Engineer: The target is an isochorismatase-like domain-containing protein from Pseudomonadota.

Target sequence: MMLQKDNSCLMVIDVQARLLPGIHESEKLVAYCDSLVELAQELSIPVFGTEQYPEGVGPTADGLRERVGEGEFTGKTFFSCVDAPQFQDKLKTITQDQVVICGMEAHACVLQSAMSFKAMGKQVFVVADAISARNPKDTEFAIARMREEGIKIITREMVGFEWLRRSDAEGFKLFSKKFLR

Starting minibinder: GRRPRRYPLNPEPFKALYREDPEEFEELVAAATEMLLAHLEAARRRSPERGELAEENLEDFLEEIAEVRAEMERR

Predicted structure:
Amino acid sequence: MMLQKDNSCLMVIDVQARLLPGIHESEKLVAYCDSLVELAQELSIPVFGTEQYPEGVGPTADGLRERVGEGEFTGKTFFSCVDAPQFQDKLKTITQDQVVICGMEAHACVLQSAMSFKAMGKQVFVVADAISARNPKDTEFAIARMREEGIKIITREMVGFEWLRRSDAEGFKLFSKKFLR
Amino acid sequence: GRRPRRYPLNPEPFKALYREDPEEFEELVAAATEMLLAHLEAARRRSPERGELAEENLEDFLEEIAEVRAEMERR
């Protein structure tokens, strides 16, 4: 099943500034997450952010935090956002069947959140080129495991093409500028 | 002059926890420290520049926690 913009939401998981120096390809990760958020907002697709123990670890990276909305991030100590008490009110508002996931770390909070959303009956799409970890081998094995569990592994461009469907769609100019060039 | 921290800790939640449940305070400080240490080790493997940024992140956190302890122990 392809992504449907009016039945999708976007999860941005734990892209926290203090952790980025240790993350493989962290600049690409942040840029790709940012582009996904920008496109989602252009298409009126709900965006949810999370932060692992932000009181100690600190906030989401500045540009991304500003784009999503500084007050729109949910702090948690569970790795899966679905299991986090602090996320339950927002979880209840997710009526969309399709959950698109980006962020870090691929084998920890991303993996466990993807598994939990799938267990709820959601169609889960993990954006392989918009996730990362400290060790790229962990990303590789997390992707393989998620694929074996029936989680759909896609790319940032696939998300854009499927949400838009047509080159004359509202938002295609933004997509072309931010994703294709 | 002291340089502003990039991601300053909000001390109030930690002060409240110190007073109400000091054992949990220490556990949460240890957990955050371990996360920052793991990322520092990875950052050092990437480059000296990334290692320095991550080291500063850890040092800033530890200094902020030390300030919380010192304040709460005087009160």

Analyst: Every structure and binding effect discussed here is computed, not measured.

Engineer: What do binder swaps L28M and D60G do?

Analyst: They give a poorer predicted binder, so the starting design remains the current lead. Methionine rests against target Y53 as leucine does, while glycine gives up a faint contact with target R18. Glycine may also loosen the binder's third helix, but the swaps' effects can't be separated.

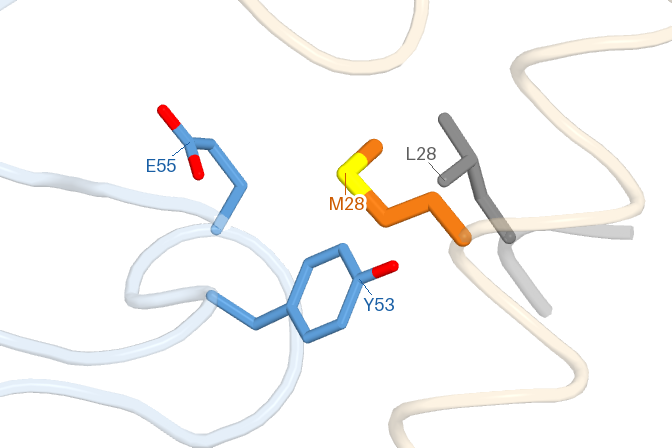
L28M near target Y53 and E55, with the old side chain gray, the new one orange and target residues blue. In every panel, a dashed line is a polar contact in that particular model; some don't hold up in repeat predictions, and the text doesn't count them.

Engineer: How about A32M, R46E and A54M?

Analyst: Predicted binding is about the same, so none is kept. The methionines reach further, adding target Y53 and V57 from position 32 and R18 from 54. Glutamate trades arginine's hydrogen bonds to the target backbone at G22 and R134 for one to H24. Gains and losses may cancel.

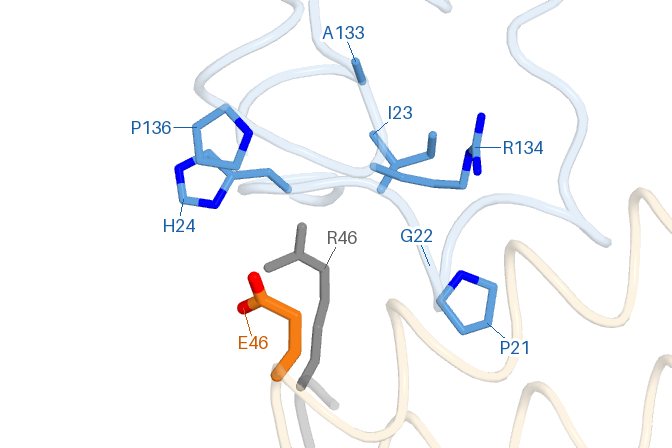
R46E with target P21 through H24, R134 and P136.

Engineer: And N10S, H39Y and R46Q?

Analyst: This candidate is a better predicted binder and becomes the current lead. In the second helix, tyrosine keeps histidine's place against target L19, I23 and R134, but its hydroxyl hydrogen-bonds to E105, replacing a bond to the L19 backbone. Binder position 10 makes no lasting contact and Q46 only grazes the target, so tyrosine is a plausible contributor, though not isolated here.

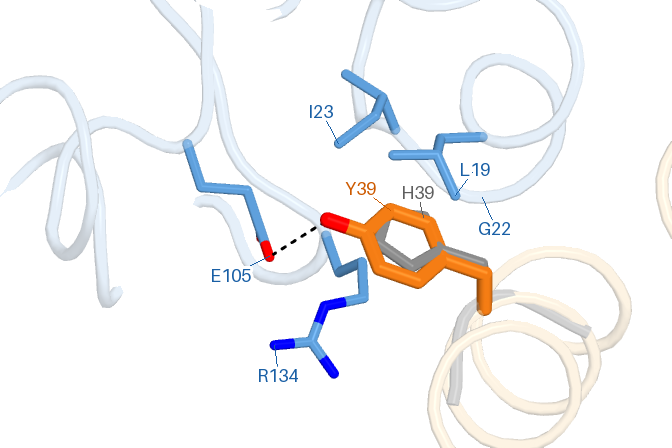
H39Y among target L19, I23, E105 and R134.

Engineer: What comes of D21Q, M35Y and Y39F?

Analyst: It is a comparable predicted binder, and the current lead stays. Binder position 21 is off the interface, and either residue at 35 lies against target L19 and V57. Phenylalanine at 39 keeps tyrosine's packing without the bond to target E105, suggesting that the ring matters more than the hydroxyl.

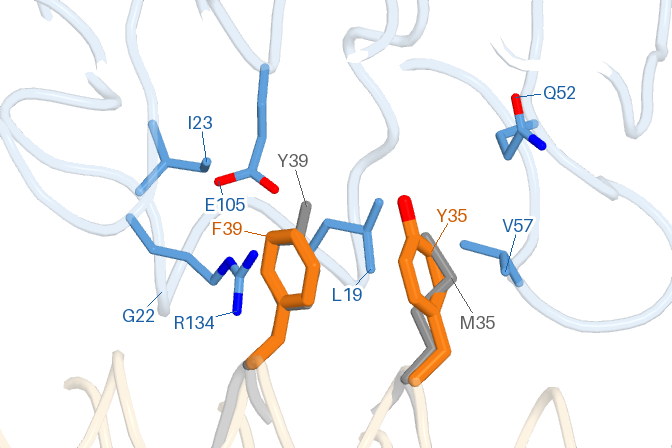
Y39F and M35Y with target L19, I23, V57, E105 and R134.

Engineer: What about F14N, L28D and N57K?

Analyst: The result is a far poorer predicted binder. Asparagine loses phenylalanine's contacts with target E55 and G56, aspartate replaces packing against Y53 with a hydrogen bond, and lysine drops the bond to the R18 backbone. The binder shifts, and its Y7 leaves target A17 and R18. New salt bridges to target E55 and E27 apparently don't compensate.

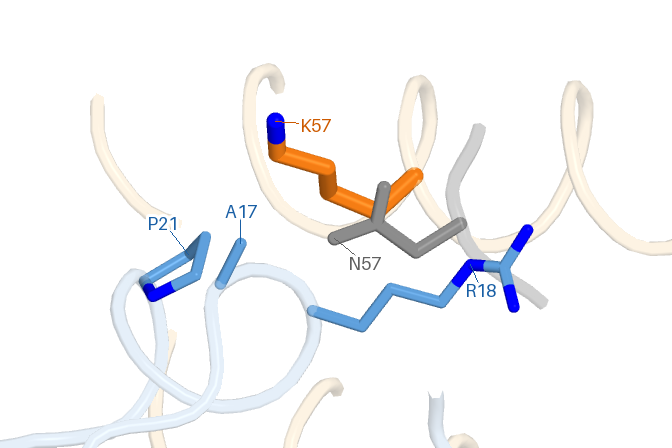
N57K beside target A17, R18 and P21.

Engineer: How do F14L and L53F fare?

Analyst: They make a better predicted binder, and both carry forward. In the first helix, the smaller L14 only brushes target E55, while binder L9 and L28 now meet E55 and binder A31 meets target Y53. Position 53 stays against target P21. The gain may come from neighbours settling differently.

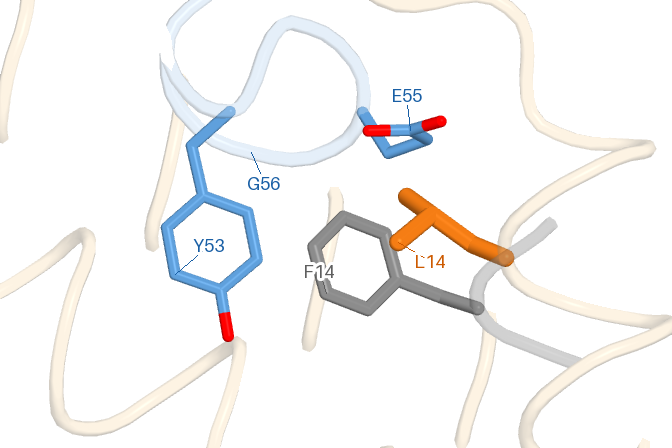
F14L near target Y53, E55 and G56.

Engineer: And Y39W with D60E?

Analyst: That candidate is a far poorer predicted binder. Tryptophan adds target M104 but loses the hydrogen bond to E105, and glutamate gains a salt bridge to target R18. These contacts don't explain so large a drop, since the earlier F39 candidate also lacks that bond. Tryptophan may be too bulky.

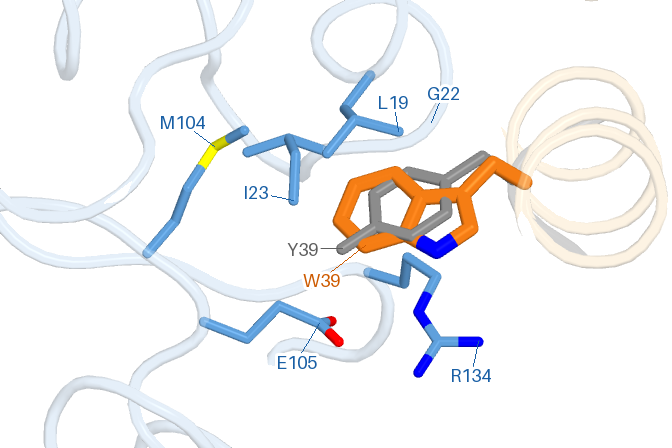
Y39W among target L19, I23, M104, E105 and R134.

Engineer: What happens with A42L, R50F and E64Y?

Analyst: They yield a far poorer predicted binder, with no reliable placement on the target. In the current lead, binder A42 sits against target G22 and R134, binder R50 hydrogen-bonds to target S26 and the P21 and I23 backbone, and binder E64 pairs with target R18. Crowding at 42 or losing either polar anchor could be responsible.

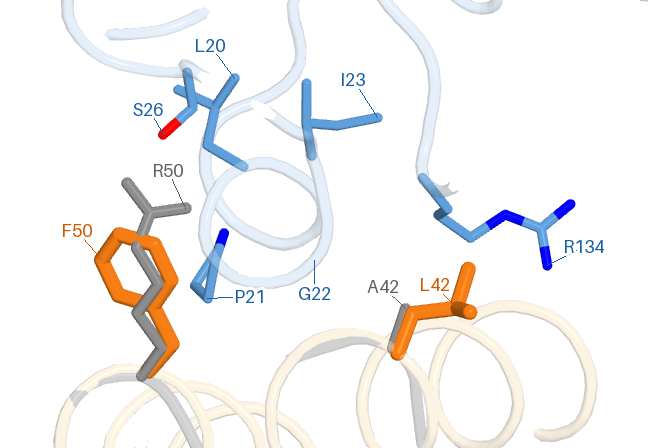
R50F and A42L laid onto the earlier pose, near target P21, G22, I23, S26 and R134.

Engineer: What about R50M and A54V?

Analyst: This is also a far poorer predicted binder, and its position on the target is uncertain. Methionine cannot supply arginine's hydrogen bonds, and valine adds bulk where alanine skims target P21. Both candidates lacking R50 lose a dependable pose, which points to that arginine, although neither changes it alone.

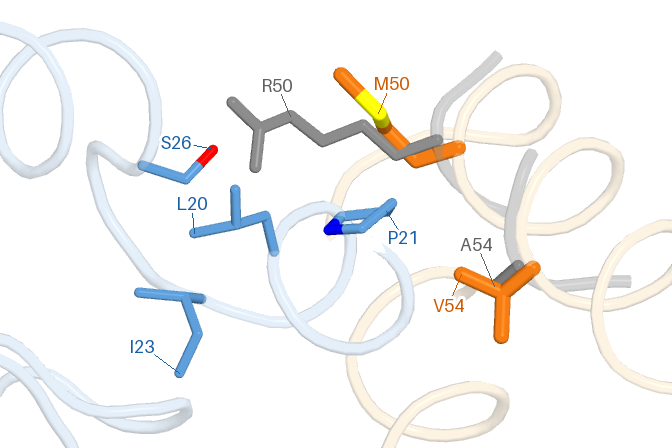
R50M and A54V with target L20, P21, I23 and S26.

Engineer: How about L36H, A38L and F53L?

Analyst: A better predicted binder results, and it becomes the current lead. Two marginal contacts in the second helix fill out: histidine lies against target R18 and hydrogen-bonds to it, and L38 leans on target R134, whose long side chain offers nonpolar surface. Binder Q46 also bonds to the R134 backbone. Position 53 returns to leucine, still against target P21. No single swap can be credited.

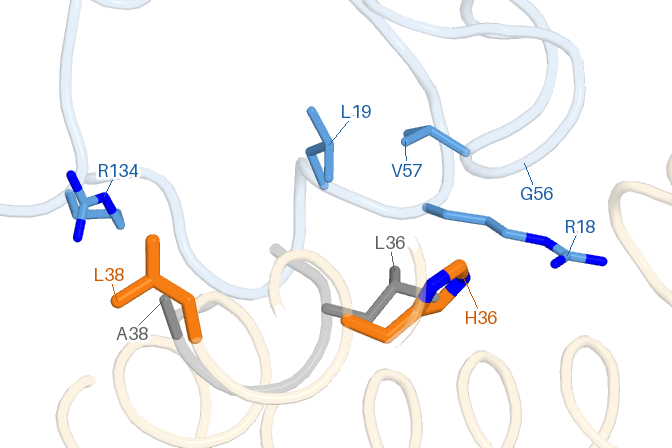
L36H and A38L with target R18, L19, G56, V57 and R134.

Engineer: And P13L with E24P?

Analyst: Together they make a poorer predicted binder. Leucine gains contact with target E55, but proline loses a slight touch on Y53 and may disturb the binder's second helix. Target R18 also loses its packing with binder Y7 and its hydrogen bond with H36.

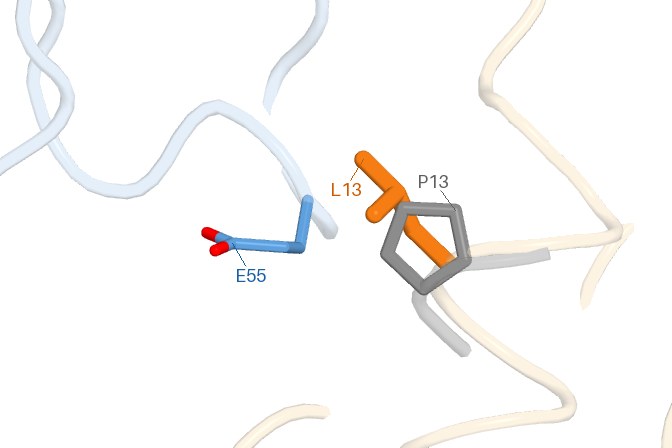
P13L beside target E55.

Engineer: What do Y7L, L9M and L38R give?

Analyst: They give a poorer predicted binder. In the binder's opening loop, Y7 spans target A17, R18, P59 and D62, and leucine holds none of them. M9 keeps target R18 but moves from E55 and G56 to G58 and P59. R38 puts a positive charge beside target R134, which probably repels it.

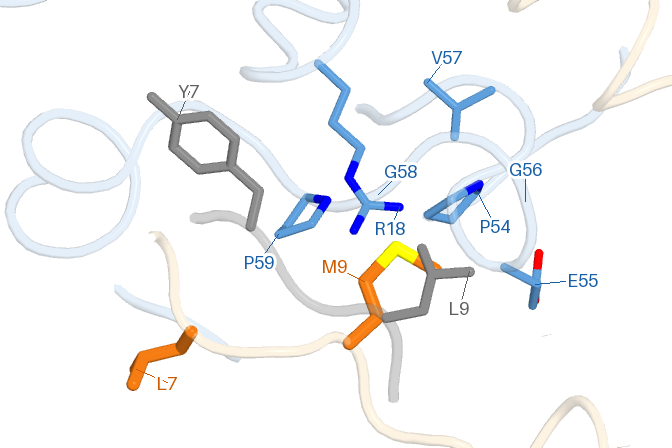
L9M and Y7L near target R18 and P54 through P59.

Engineer: How do L9K, F61L and E64M turn out?

Analyst: This candidate is a far poorer predicted binder. Lysine abandons leucine's contacts with target R18, E55 and G56, and methionine cannot keep the salt bridge to R18. Binder H36 loses its bond there too, while L61 still meets target G56. A loosened hold on R18 is a likely explanation.

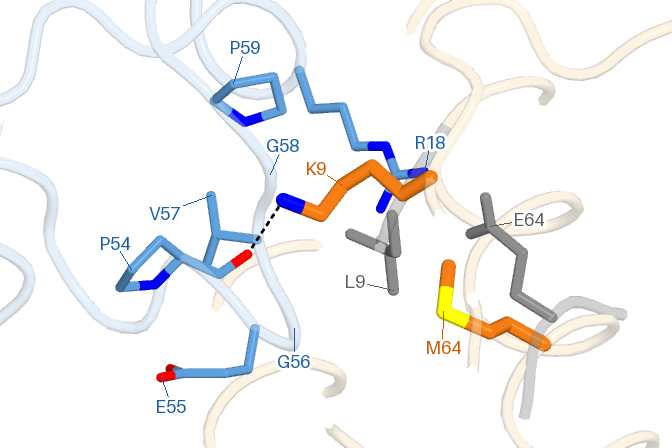
L9K and E64M with target R18 and P54 through P59.

Engineer: What about Q46F and F61Y?

Analyst: Predicted binding is essentially unchanged, so neither is adopted. F46 exchanges a bond to the target R134 backbone for contact with G22, I23 and H24, and either ring at 61 covers target G56. Binder H36 loses its bond to target R18, suggesting that bond is dispensable here.

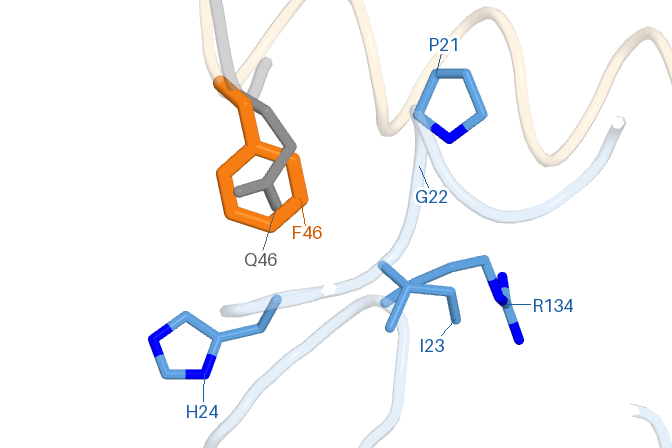
Q46F beside target P21 through H24 and R134.

Engineer: And P8R with Y39H?

Analyst: The pair makes a poorer predicted binder. Histidine regains the bond to the target L19 backbone but no longer reaches E105, and binder L38 comes away from target R134. Arginine loses proline's light contacts with target R18 and P59. This fits a preference for a six-membered ring at 39, though the loop swap may contribute.

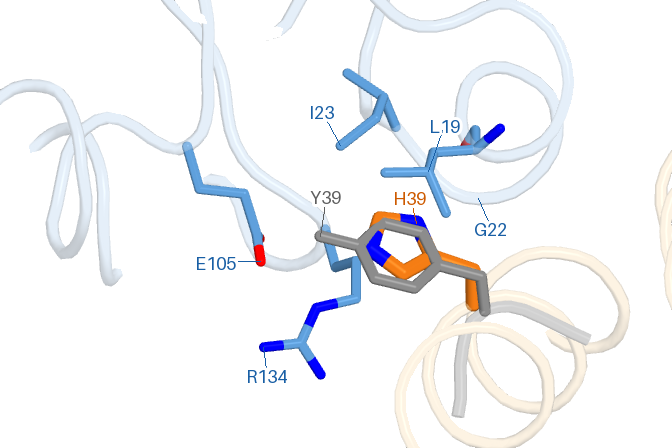
Y39H among target L19, I23, E105 and R134.

Engineer: What do N57D and E64D do?

Analyst: They produce a poorer predicted binder. Both sit in the third helix facing target R18. D57 lacks the amide that donates a hydrogen bond to the R18 backbone, and D64, a carbon shorter than glutamate, loses the salt bridge. Negative charge alone seems insufficient without the donor and the reach.

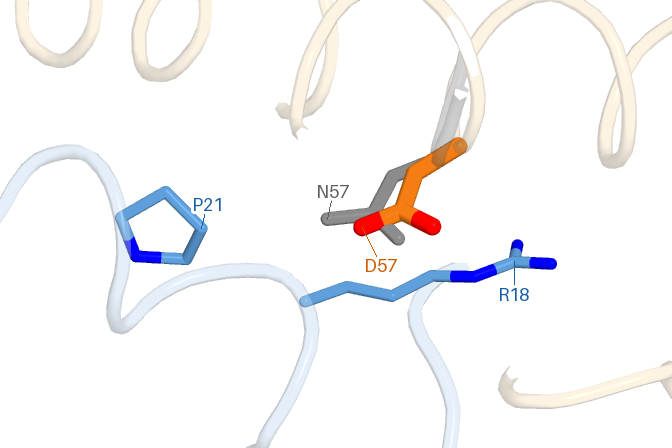
N57D beside target R18 and P21.

Engineer: Which design is best overall?

Analyst: The candidate carrying N10S, F14L, L36H, A38L, H39Y and R46Q. It is a far better predicted binder than the start, with a confidently modelled interface.

Final sequence: GRRPRRYPLSPEPLKALYREDPEEFEELVAAATEMHLLYLEAARRQSPERGELAEENLEDFLEEIAEVRAEMERR

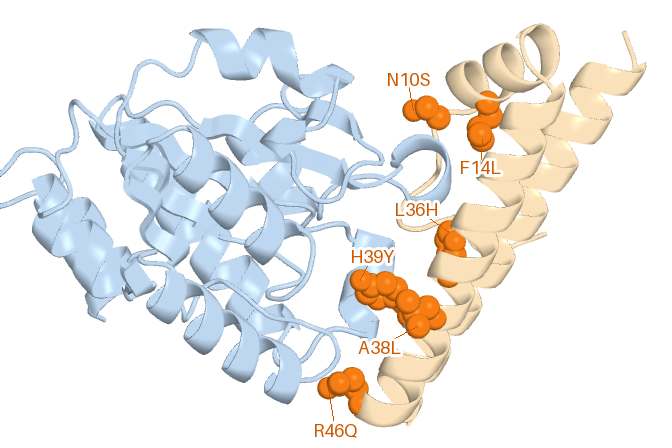
The final complex, with the target pale blue, the binder pale orange and side chains that differ from the start as orange spheres.

Engineer: What does this target want from a binder?

Analyst: The predictions favor surrounding target R18 with binder Y7 and L9 for packing, H36 and N57 for hydrogen bonds, and E64 for a salt bridge. They favor arginine at binder 50 to bond with target S26 and the nearby backbone, tyrosine or perhaps phenylalanine at 39, and leucine at 38 against target R134. Nonpolar binder residues at 28, 32, 35 and 61 cover the target's Y53 to V57 stretch, while 46 and 53 appear tolerant.

Because the swaps come in groups, the cautions are inferences: avoid replacing binder R50 or Y7, shortening or neutralizing E64, placing tryptophan at 39, or introducing charge at 9, 28, 38 or 57.